Engineer: The target is a bacterial neutral/alkaline non-lysosomal ceramidase C-terminal domain-containing protein, possibly just one domain of it: MFDDVPPGQHFGDVLTQPDATRSAGSSVRAVFRGGHPKNDFRTMGTFVKVQRQVGSSWVDVLDDHDWDTAYVWSREGVSYSRCTMERRIRRGTPASTYRLVQQGNWKNGWNGKVSAHTGTSRAFQVR

The starting design is a 63-residue minibinder: MRLKRIEFNGDGSSPDARRRFEALDRRIEAASERRQYELMDEFLDENPDVPLSFEFVPYNPDR

The two are predicted to dock like this:
């Protein structure tokens, strides 16, 4: 099975940005253009991360090994993938600026090569 | 991550698509994790017209 993207799109594109502001205790959601998750099922890799802004840098603070993460792959057409990340922001999460990072691999239909993709959401505030 | 469930995304206008999806769902329910991935891969190749989603969750959720 091969992965592709609609014309004008790229692997890693953000199809739905998270809301700009979320409260601790609520959920945050984003949708990314990605590849089929079977490309990664034997790697035990991380599909999603949450980063926090610290000064001018971004620090990894959570990943998809946490209980509150759901990763939903949805078919679009024959070979397109929509990769949804939804994560509950736990109560007590520090008020700060965060962003979502979606990671995966896609398989080229021309040469069979598997390549990494990464999508990074817009920053959002947790209050 | 582990497969938690699959979901049919059709609107009911194609009973055959739903039937094929439901057959997959029953096979997945009875299968080992490795077999689940084989079944999903086969189904996707054989049934490009069936709209569906796969939901994955962590192997060892925090308590």
């Amino acid at each position: 099975m091969f992965d592709d993207v609609p014309p004008g799109q790229h692997f890693g594109d953000v199809l739905t940005q998270p809301d700009a502001t979320r409260s601790a205790g609520s959920s945050v959601r984003a949708v990314f253009r990605g590849g089929h998750p079977k490309n990664d099922f034997r790697t035990m890799g991380t599909f999603v991360k949450v980063q926090r802004q610290v000064g001018s840098s971004w620090v990894d603070v959570l990943d998809d090994h946490d209980w509150d993460t759901a990763y939903v792959w949805s078919r679009e057409g024959v070979s397109y993938s929509r990769c949804t990340m939804e994560r509950r922001i736990r109560r007590g999460t520090p008020a700060s600026t965060y962003r979502l990072v979606q990671q995966g691999n896609w398989k080229n239909g021309w040469n069979g090569k598997v390549s990494a993709h990464t999508g990074t959401s817009r920053a959002f505030q947790v209050r | 991550m582990r497969l938690k469930r699959i979901e049919f995304n059709g609107d009911g206008s194609s009973p055959d698509a739903r039937r094929r999806f439901e057959a997959l769902d029953r096979r997945i329910e009875a299968a080992s994790e490795r077999r689940q991935y084989e079944l999903m891969d086969e189904f996707l190749d054989e049934n490009p017209d069936v709209p569906l989603s796969f939901e994955f969750v962590p192997y060892n959720p925090d308590r």

What does the site look like?

Analyst: The structures and binding effects here, however plausible, are predictions rather than measurements. The binder's second strand pairs with a target strand, with backbone hydrogen bonds from binder L52, F54 and F56 to target R75, W73 and Y71, respectively. From the binder's second helix, L44 rests against target H36 and W73, and D41 forms a salt bridge with target K38. The binder's tail runs along the target loop from D64 to W67.

Engineer: Does D41E+F56W make this a better or a worse binder?

Analyst: Neither; predicted binding stays comparable. The longer glutamate at binder position 41 still touches target K38 but loses the salt bridge. The tryptophan keeps the pairing with target Y71 and also reaches P37. A loss and a gain may cancel, and the starting design stays.

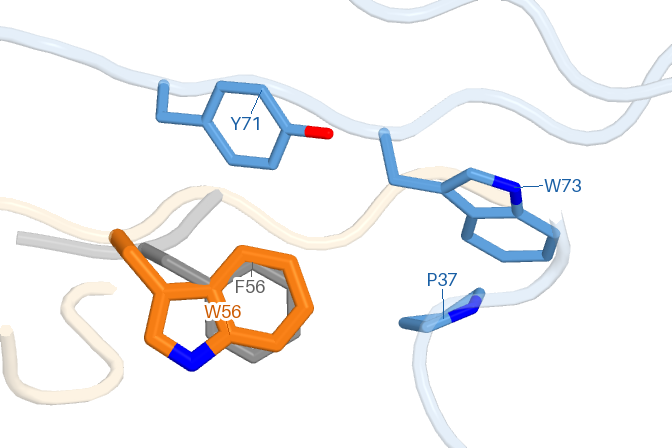
F56W beside target P37, Y71 and W73, with the old side chain gray, the new one orange and target residues blue. Only one of the repeated predictions is pictured each time, with dashes for its possible hydrogen bonds; the discussion ignores those that don't recur across predictions.

Engineer: Describe the binding consequence of N9A+F54Y.

Analyst: A large predicted decline. Binder N9, in a loop, only grazes target S74, whereas F54 lies against W73. Tyrosine adds a hydroxyl that may be hard to accommodate there, but the variant has no reliable pose to confirm that.

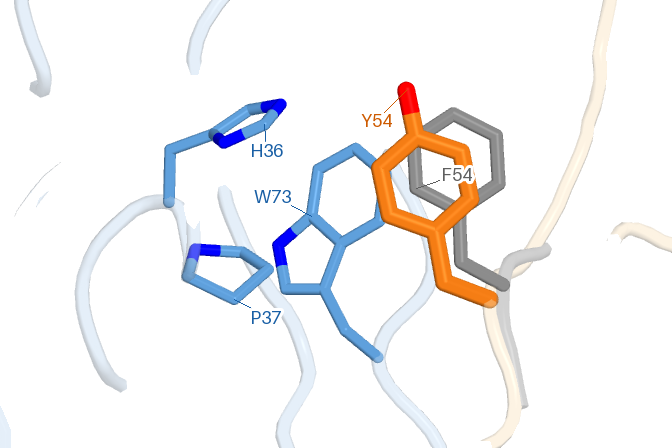
F54Y with target H36, P37 and W73.

Engineer: Up, down or flat: binding after F56M+P58V?

Analyst: Down, in the prediction. The methionine keeps target Y71 and adds F41, while the valine in the tail trades target H65 and D66 for F47, Y71 and a backbone bond to T69. The pose shifts, and binder M1 loses target D64 and Y71. The new contacts apparently don't repay the rearrangement.

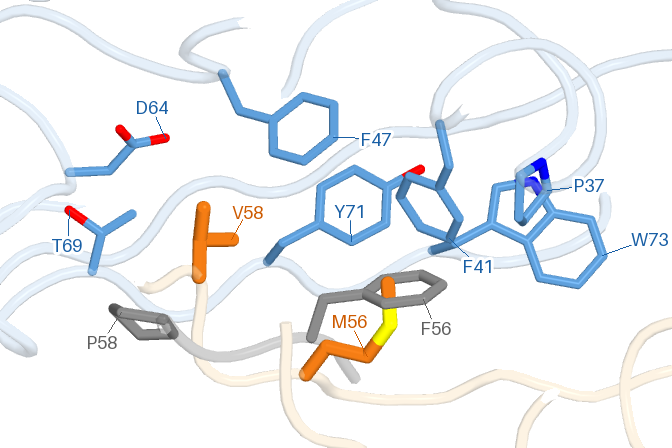
F56M+P58V among target F41, F47, D64, T69 and Y71.

Engineer: I'm thinking about L44I+N47D. Worth it?

Analyst: Probably not; binding is predicted to fall. Both positions keep their backbone bonds to target R75, and the isoleucine retains H36 and W73 while adding target M1. The contacts don't explain the drop, though isoleucine generally suits a helix less well than leucine.

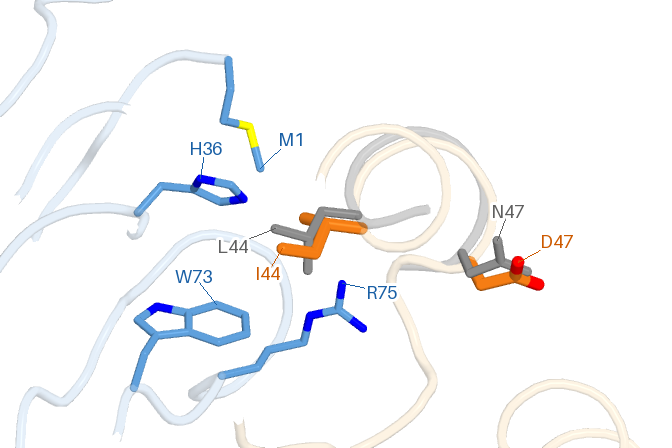
L44I+N47D near target M1, H36, W73 and R75.

Engineer: Does D45E+D62N compromise binding relative to the best design so far?

Analyst: No, it's a predicted improvement, and both replacements carry forward. In the binder's second helix, D45 hardly reaches target M1, while glutamate, one carbon longer, settles against it. In the tail, N62 gives up the salt bridge to target R90 and only brushes D66 and W67. The added reach may help, but neither replacement is tested alone.

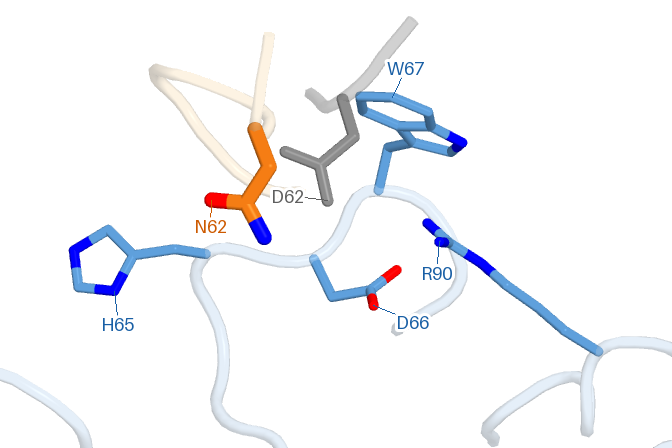
D62N with target H65, D66, W67 and R90.

Engineer: Is the binder better or worse with L44S+V50E?

Analyst: Much worse, as modelled, with no dependable pose. Serine is probably too small and polar to replace leucine against target H36 and W73. V50E also puts a charge in the binder loop whose backbone holds target R75.

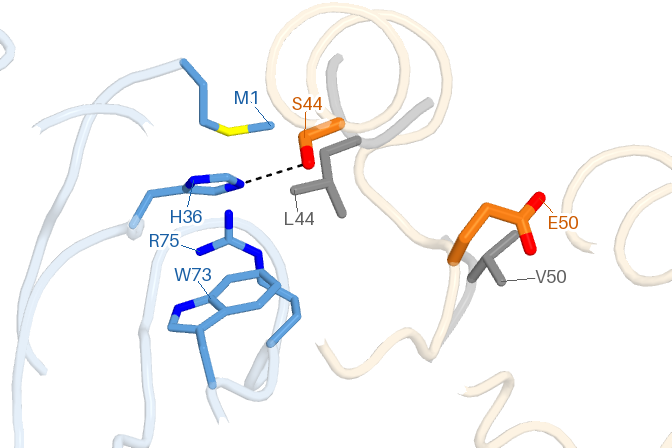
L44S+V50E beside target M1, H36, W73 and R75.

Engineer: Sum up the effect of L44F+N62L.

Analyst: A steep decline in computed binding. Phenylalanine still meets target H36 and W73, but the backbone bonds to target R75 from binder positions 44, 47, 48 and 50 disappear. Position 62 makes only glancing contact either way, so the likelier cause is the bulky ring displacing the neighboring binder loop.

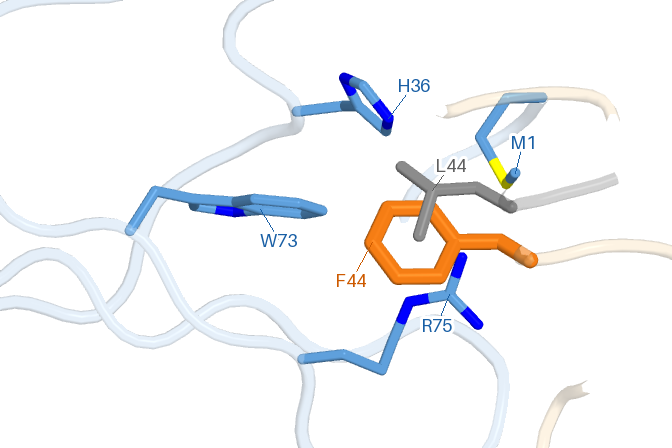
L44F with target M1, H36, W73 and R75.

Engineer: Does binding go up, go down or stay flat with L44F+E45Y+P58D?

Analyst: Far down, by prediction, and the binder can't be placed with confidence. Two large rings enter the helix where it faces target M1, H36 and W73. In the tail, an acid replaces the proline next to target D64. Crowding and charge repulsion are both plausible.

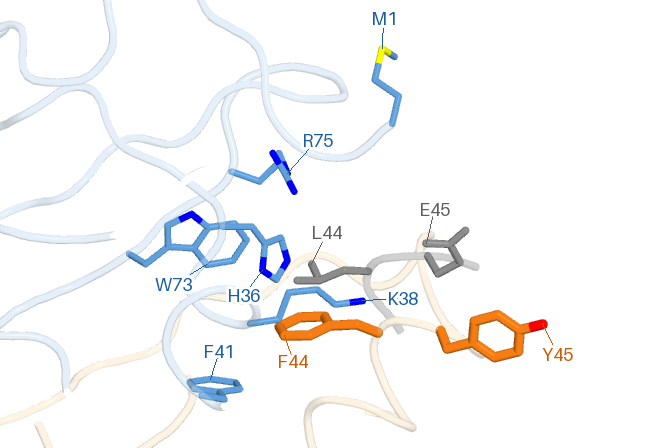
L44F+E45Y near target M1, H36, K38, F41, W73 and R75.

Engineer: Would D41N+L52P be worth making?

Analyst: Probably not; binding is expected to fall sharply, and no clear pose emerges. Asparagine lacks the charge for the salt bridge to target K38. Proline has no backbone amide hydrogen and fits strands poorly, so it may disrupt binder position 52's pairing with target R75.

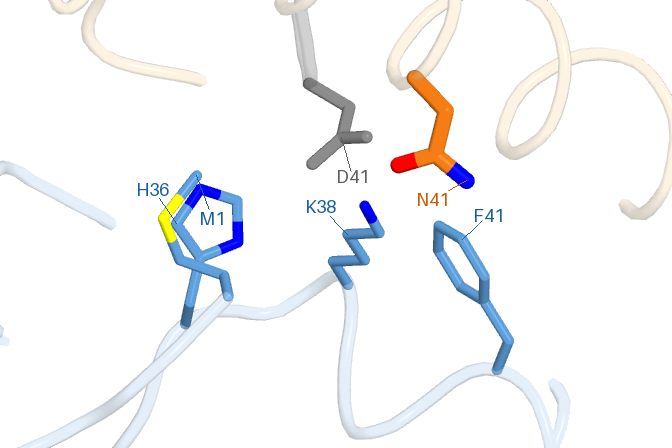
D41N with target M1, H36, K38 and F41.

Engineer: Does M1N+N47E compromise binding?

Analyst: Yes, severely in the prediction, leaving the pose uncertain. Binder M1 lies against target F47, D64 and T69, and a shorter, polar asparagine may not reproduce that packing. N47E simultaneously alters the loop that bonds to target R75, so either could be responsible.

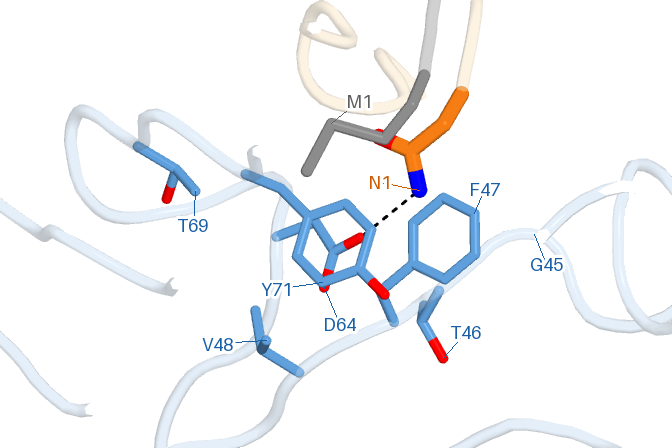
Binder M1N beside target F47, D64, T69 and Y71.

Engineer: Would D41V+E45Y give a better or a worse binder?

Analyst: A worse one, as computed. Valine exchanges the salt bridge to target K38 for contact with target F41, which binder M40 now touches too. Tyrosine meets target M1 as the glutamate does. The extra nonpolar contact seems not to make up for removing two acids from this helix.

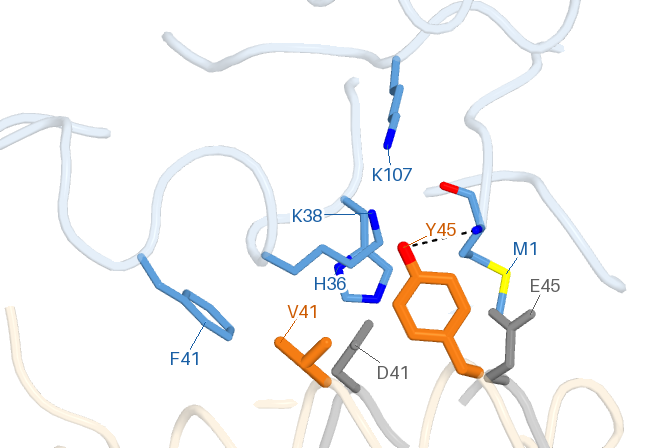
D41V+E45Y with target M1, H36, K38 and F41.

Engineer: Briefly, what is the consequence of Y37F+E45D+V57I?

Analyst: A predicted decline. Binder position 37 still rests on target F41 without its hydroxyl, and position 57 still just skims T69. Returning to aspartate at 45 loses the packing against target M1. That fits a benefit from glutamate's length, without isolating it.

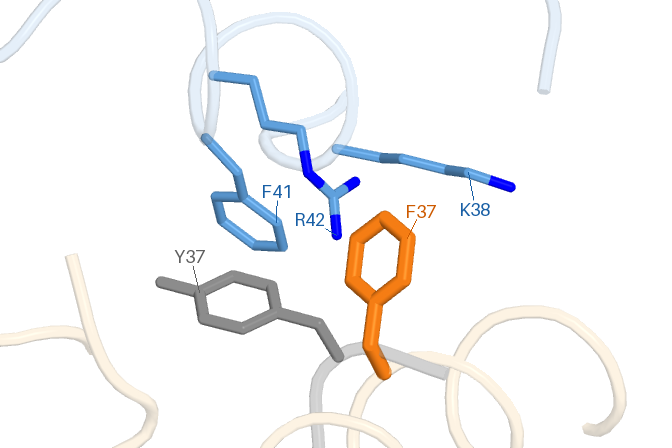
Y37F beside target K38, F41 and R42.

Engineer: Up, down or flat after L44A+F54Y+P58M?

Analyst: Sharply down, as modelled, with no trustworthy pose. Alanine removes most of the side chain facing target H36 and W73, tyrosine adds a polar group near that same tryptophan, and methionine replaces a rigid proline beside target D64 and T69. Any of these could contribute.

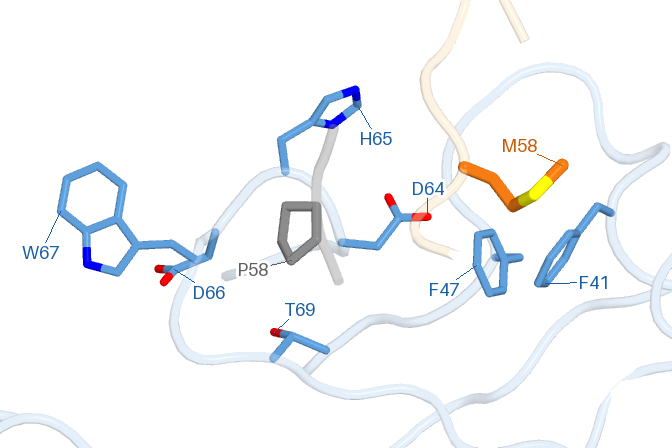
P58M, with the variant laid onto the earlier design's pose, near target D64, H65, D66, W67 and T69.

Engineer: How about N47R+S53T? Worth it?

Analyst: Probably not; a large loss of binding is predicted, and the pose is unresolved. Binder S53 hydrogen-bonds to target S74, and threonine keeps the hydroxyl but adds a methyl that might crowd it. Arginine changes the loop residue whose backbone bonds to target R75. Their effects can't be separated.

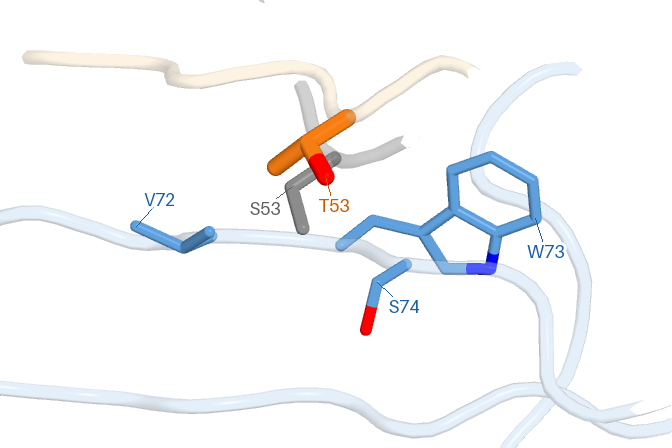
S53T with target V72, W73 and S74.

Engineer: Does A30K+P61S weaken binding against the best design so far?

Analyst: No, predicted binding improves, and both replacements are kept. Binder P61 has no lasting contact at this stage, whereas serine lies against target W67 and hydrogen-bonds to its backbone. Binder R63 gains a bond to the backbone of target D68 and a salt bridge with E86. Removing proline may let the tail settle, although position 30, in the first helix and without steady target contact, could contribute indirectly.

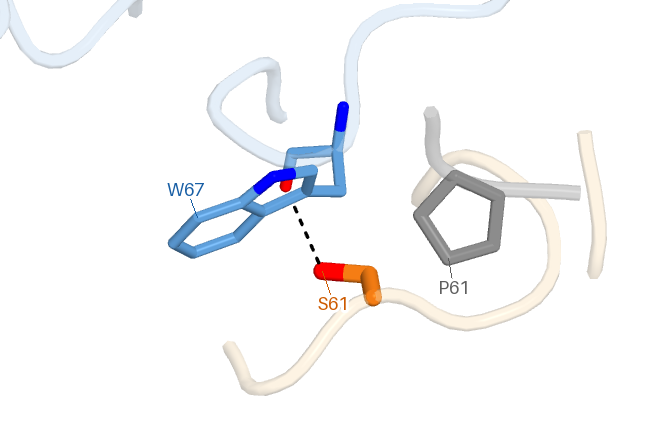
P61S beside target W67, with the old binder laid onto the new pose.

Engineer: Better or worse with K4H+D25E+E55W?

Analyst: Better, by prediction, and this becomes the best design so far. Positions 4 and 25, in the binder's first strand and helix, have no stable target contact before or after. On the pairing strand, tryptophan offers target V72 a broader nonpolar surface than glutamate, which may help. Binder Y37 also moves from target F41 to R42, joined by binder M40, while binder D41 stops packing against K38. No single replacement can take the credit.

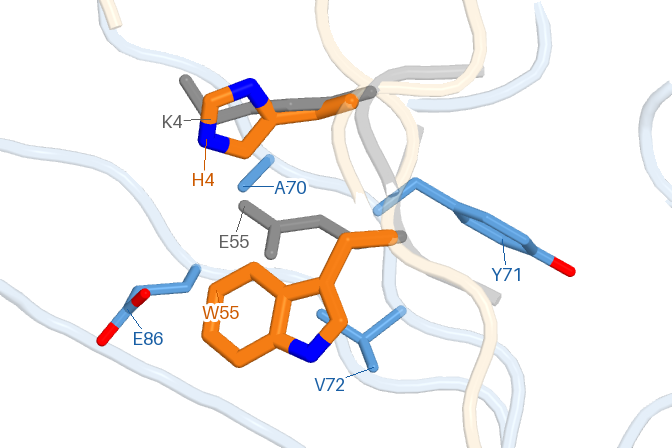
K4H+E55W with target A70, Y71, V72 and E86.

Engineer: Give me a short verdict on F56R+S61W.

Analyst: A large decline in expected binding, without a convincing pose. Binder F56 sits against target F41 and Y71, an aromatic patch that probably suits charged arginine poorly. S61 now only grazes target W67, and tryptophan there adds considerable bulk to the tail.

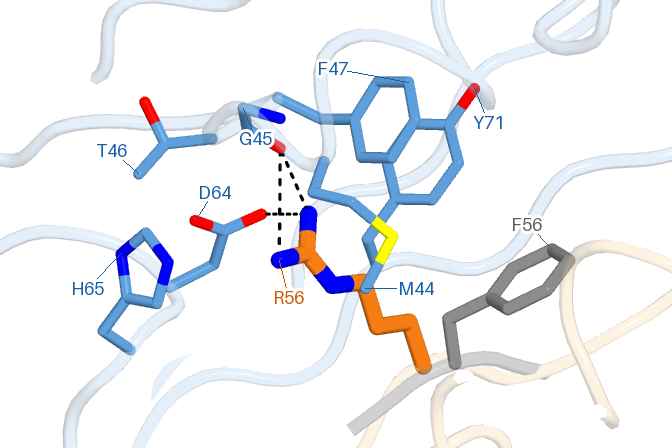
F56R near target M44, F47, D64, H65 and Y71.

Engineer: Is binding up, down or flat with S53L+F54Y?

Analyst: Well down, in the prediction. Leucine loses the serine's hydrogen bond to target S74 and touches V72 instead. Tyrosine keeps the pairing and packing with target W73, but binder Y37, M40 and D41 all lose target R42, with D41 returning to K38. Every variant containing F54Y fares far worse, though it never appears alone.

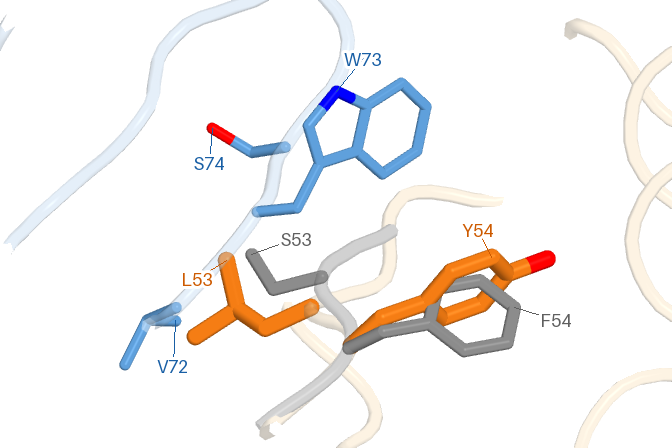
S53L+F54Y beside target V72, W73 and S74.

Engineer: Is L44D+F54G+R63H worth considering?

Analyst: Probably not; binding is predicted to drop a long way. Aspartate gains a hydrogen bond to target H36 and a salt bridge with R75, but loses leucine's packing on P37 and W73. Glycine keeps only the backbone pairing with target W73, and histidine loses the salt bridge to E86. The new polar contacts apparently can't offset these losses.

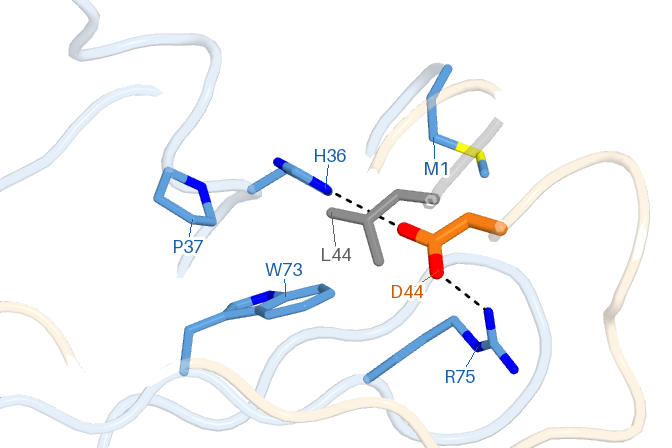
L44D with target M1, H36, P37, W73 and R75.

Engineer: Which design is best overall?

Analyst: The one carrying K4H+D25E+A30K+D45E+E55W+P61S+D62N. It is predicted to bind far better than the start, with a confidently modelled interface. Its sequence is: MRLHRIEFNGDGSSPDARRRFEALERRIEKASERRQYELMDEFLEENPDVPLSFWFVPYNSNR

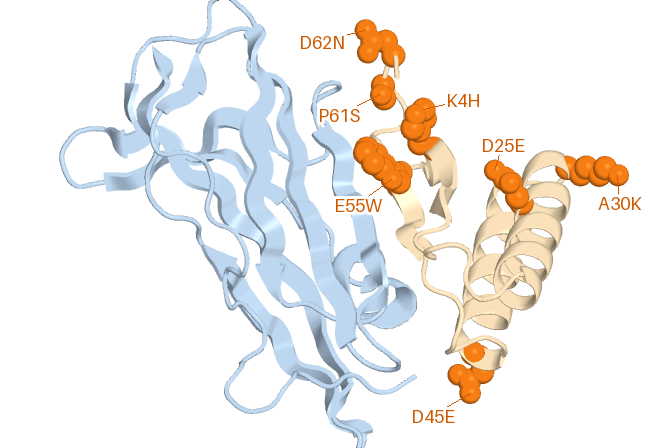
The whole final complex, with the target pale blue, the binder pale orange and side chains that differ from the start as orange spheres.

Engineer: So what does this target want from a binder?

Analyst: The predictions favor a binder strand, positions 52 to 56, paired with target Y71 to R75. Along it they favor a small hydrogen-bonding serine at 53 for target S74, phenylalanine at 54 for W73, and an aromatic ring at 56 for Y71. Tryptophan at 55, over target V72, belongs to an improved variant.

In the second helix, they favor leucine at 44 against target H36, P37 and W73, aspartate at 41 for K38 or R42, and glutamate at 45. The following loop should offer its backbone to target R75. At the binder's ends, M1 covers target F47, and the tail follows target W67 so that binder R63 reaches E86.

They disfavor variants that put proline or glycine in the pairing strand, add a hydroxyl at 54 or a charge at 56, or replace binder L44 or N47. Because every variant combines replacements, these preferences for individual positions remain inferences.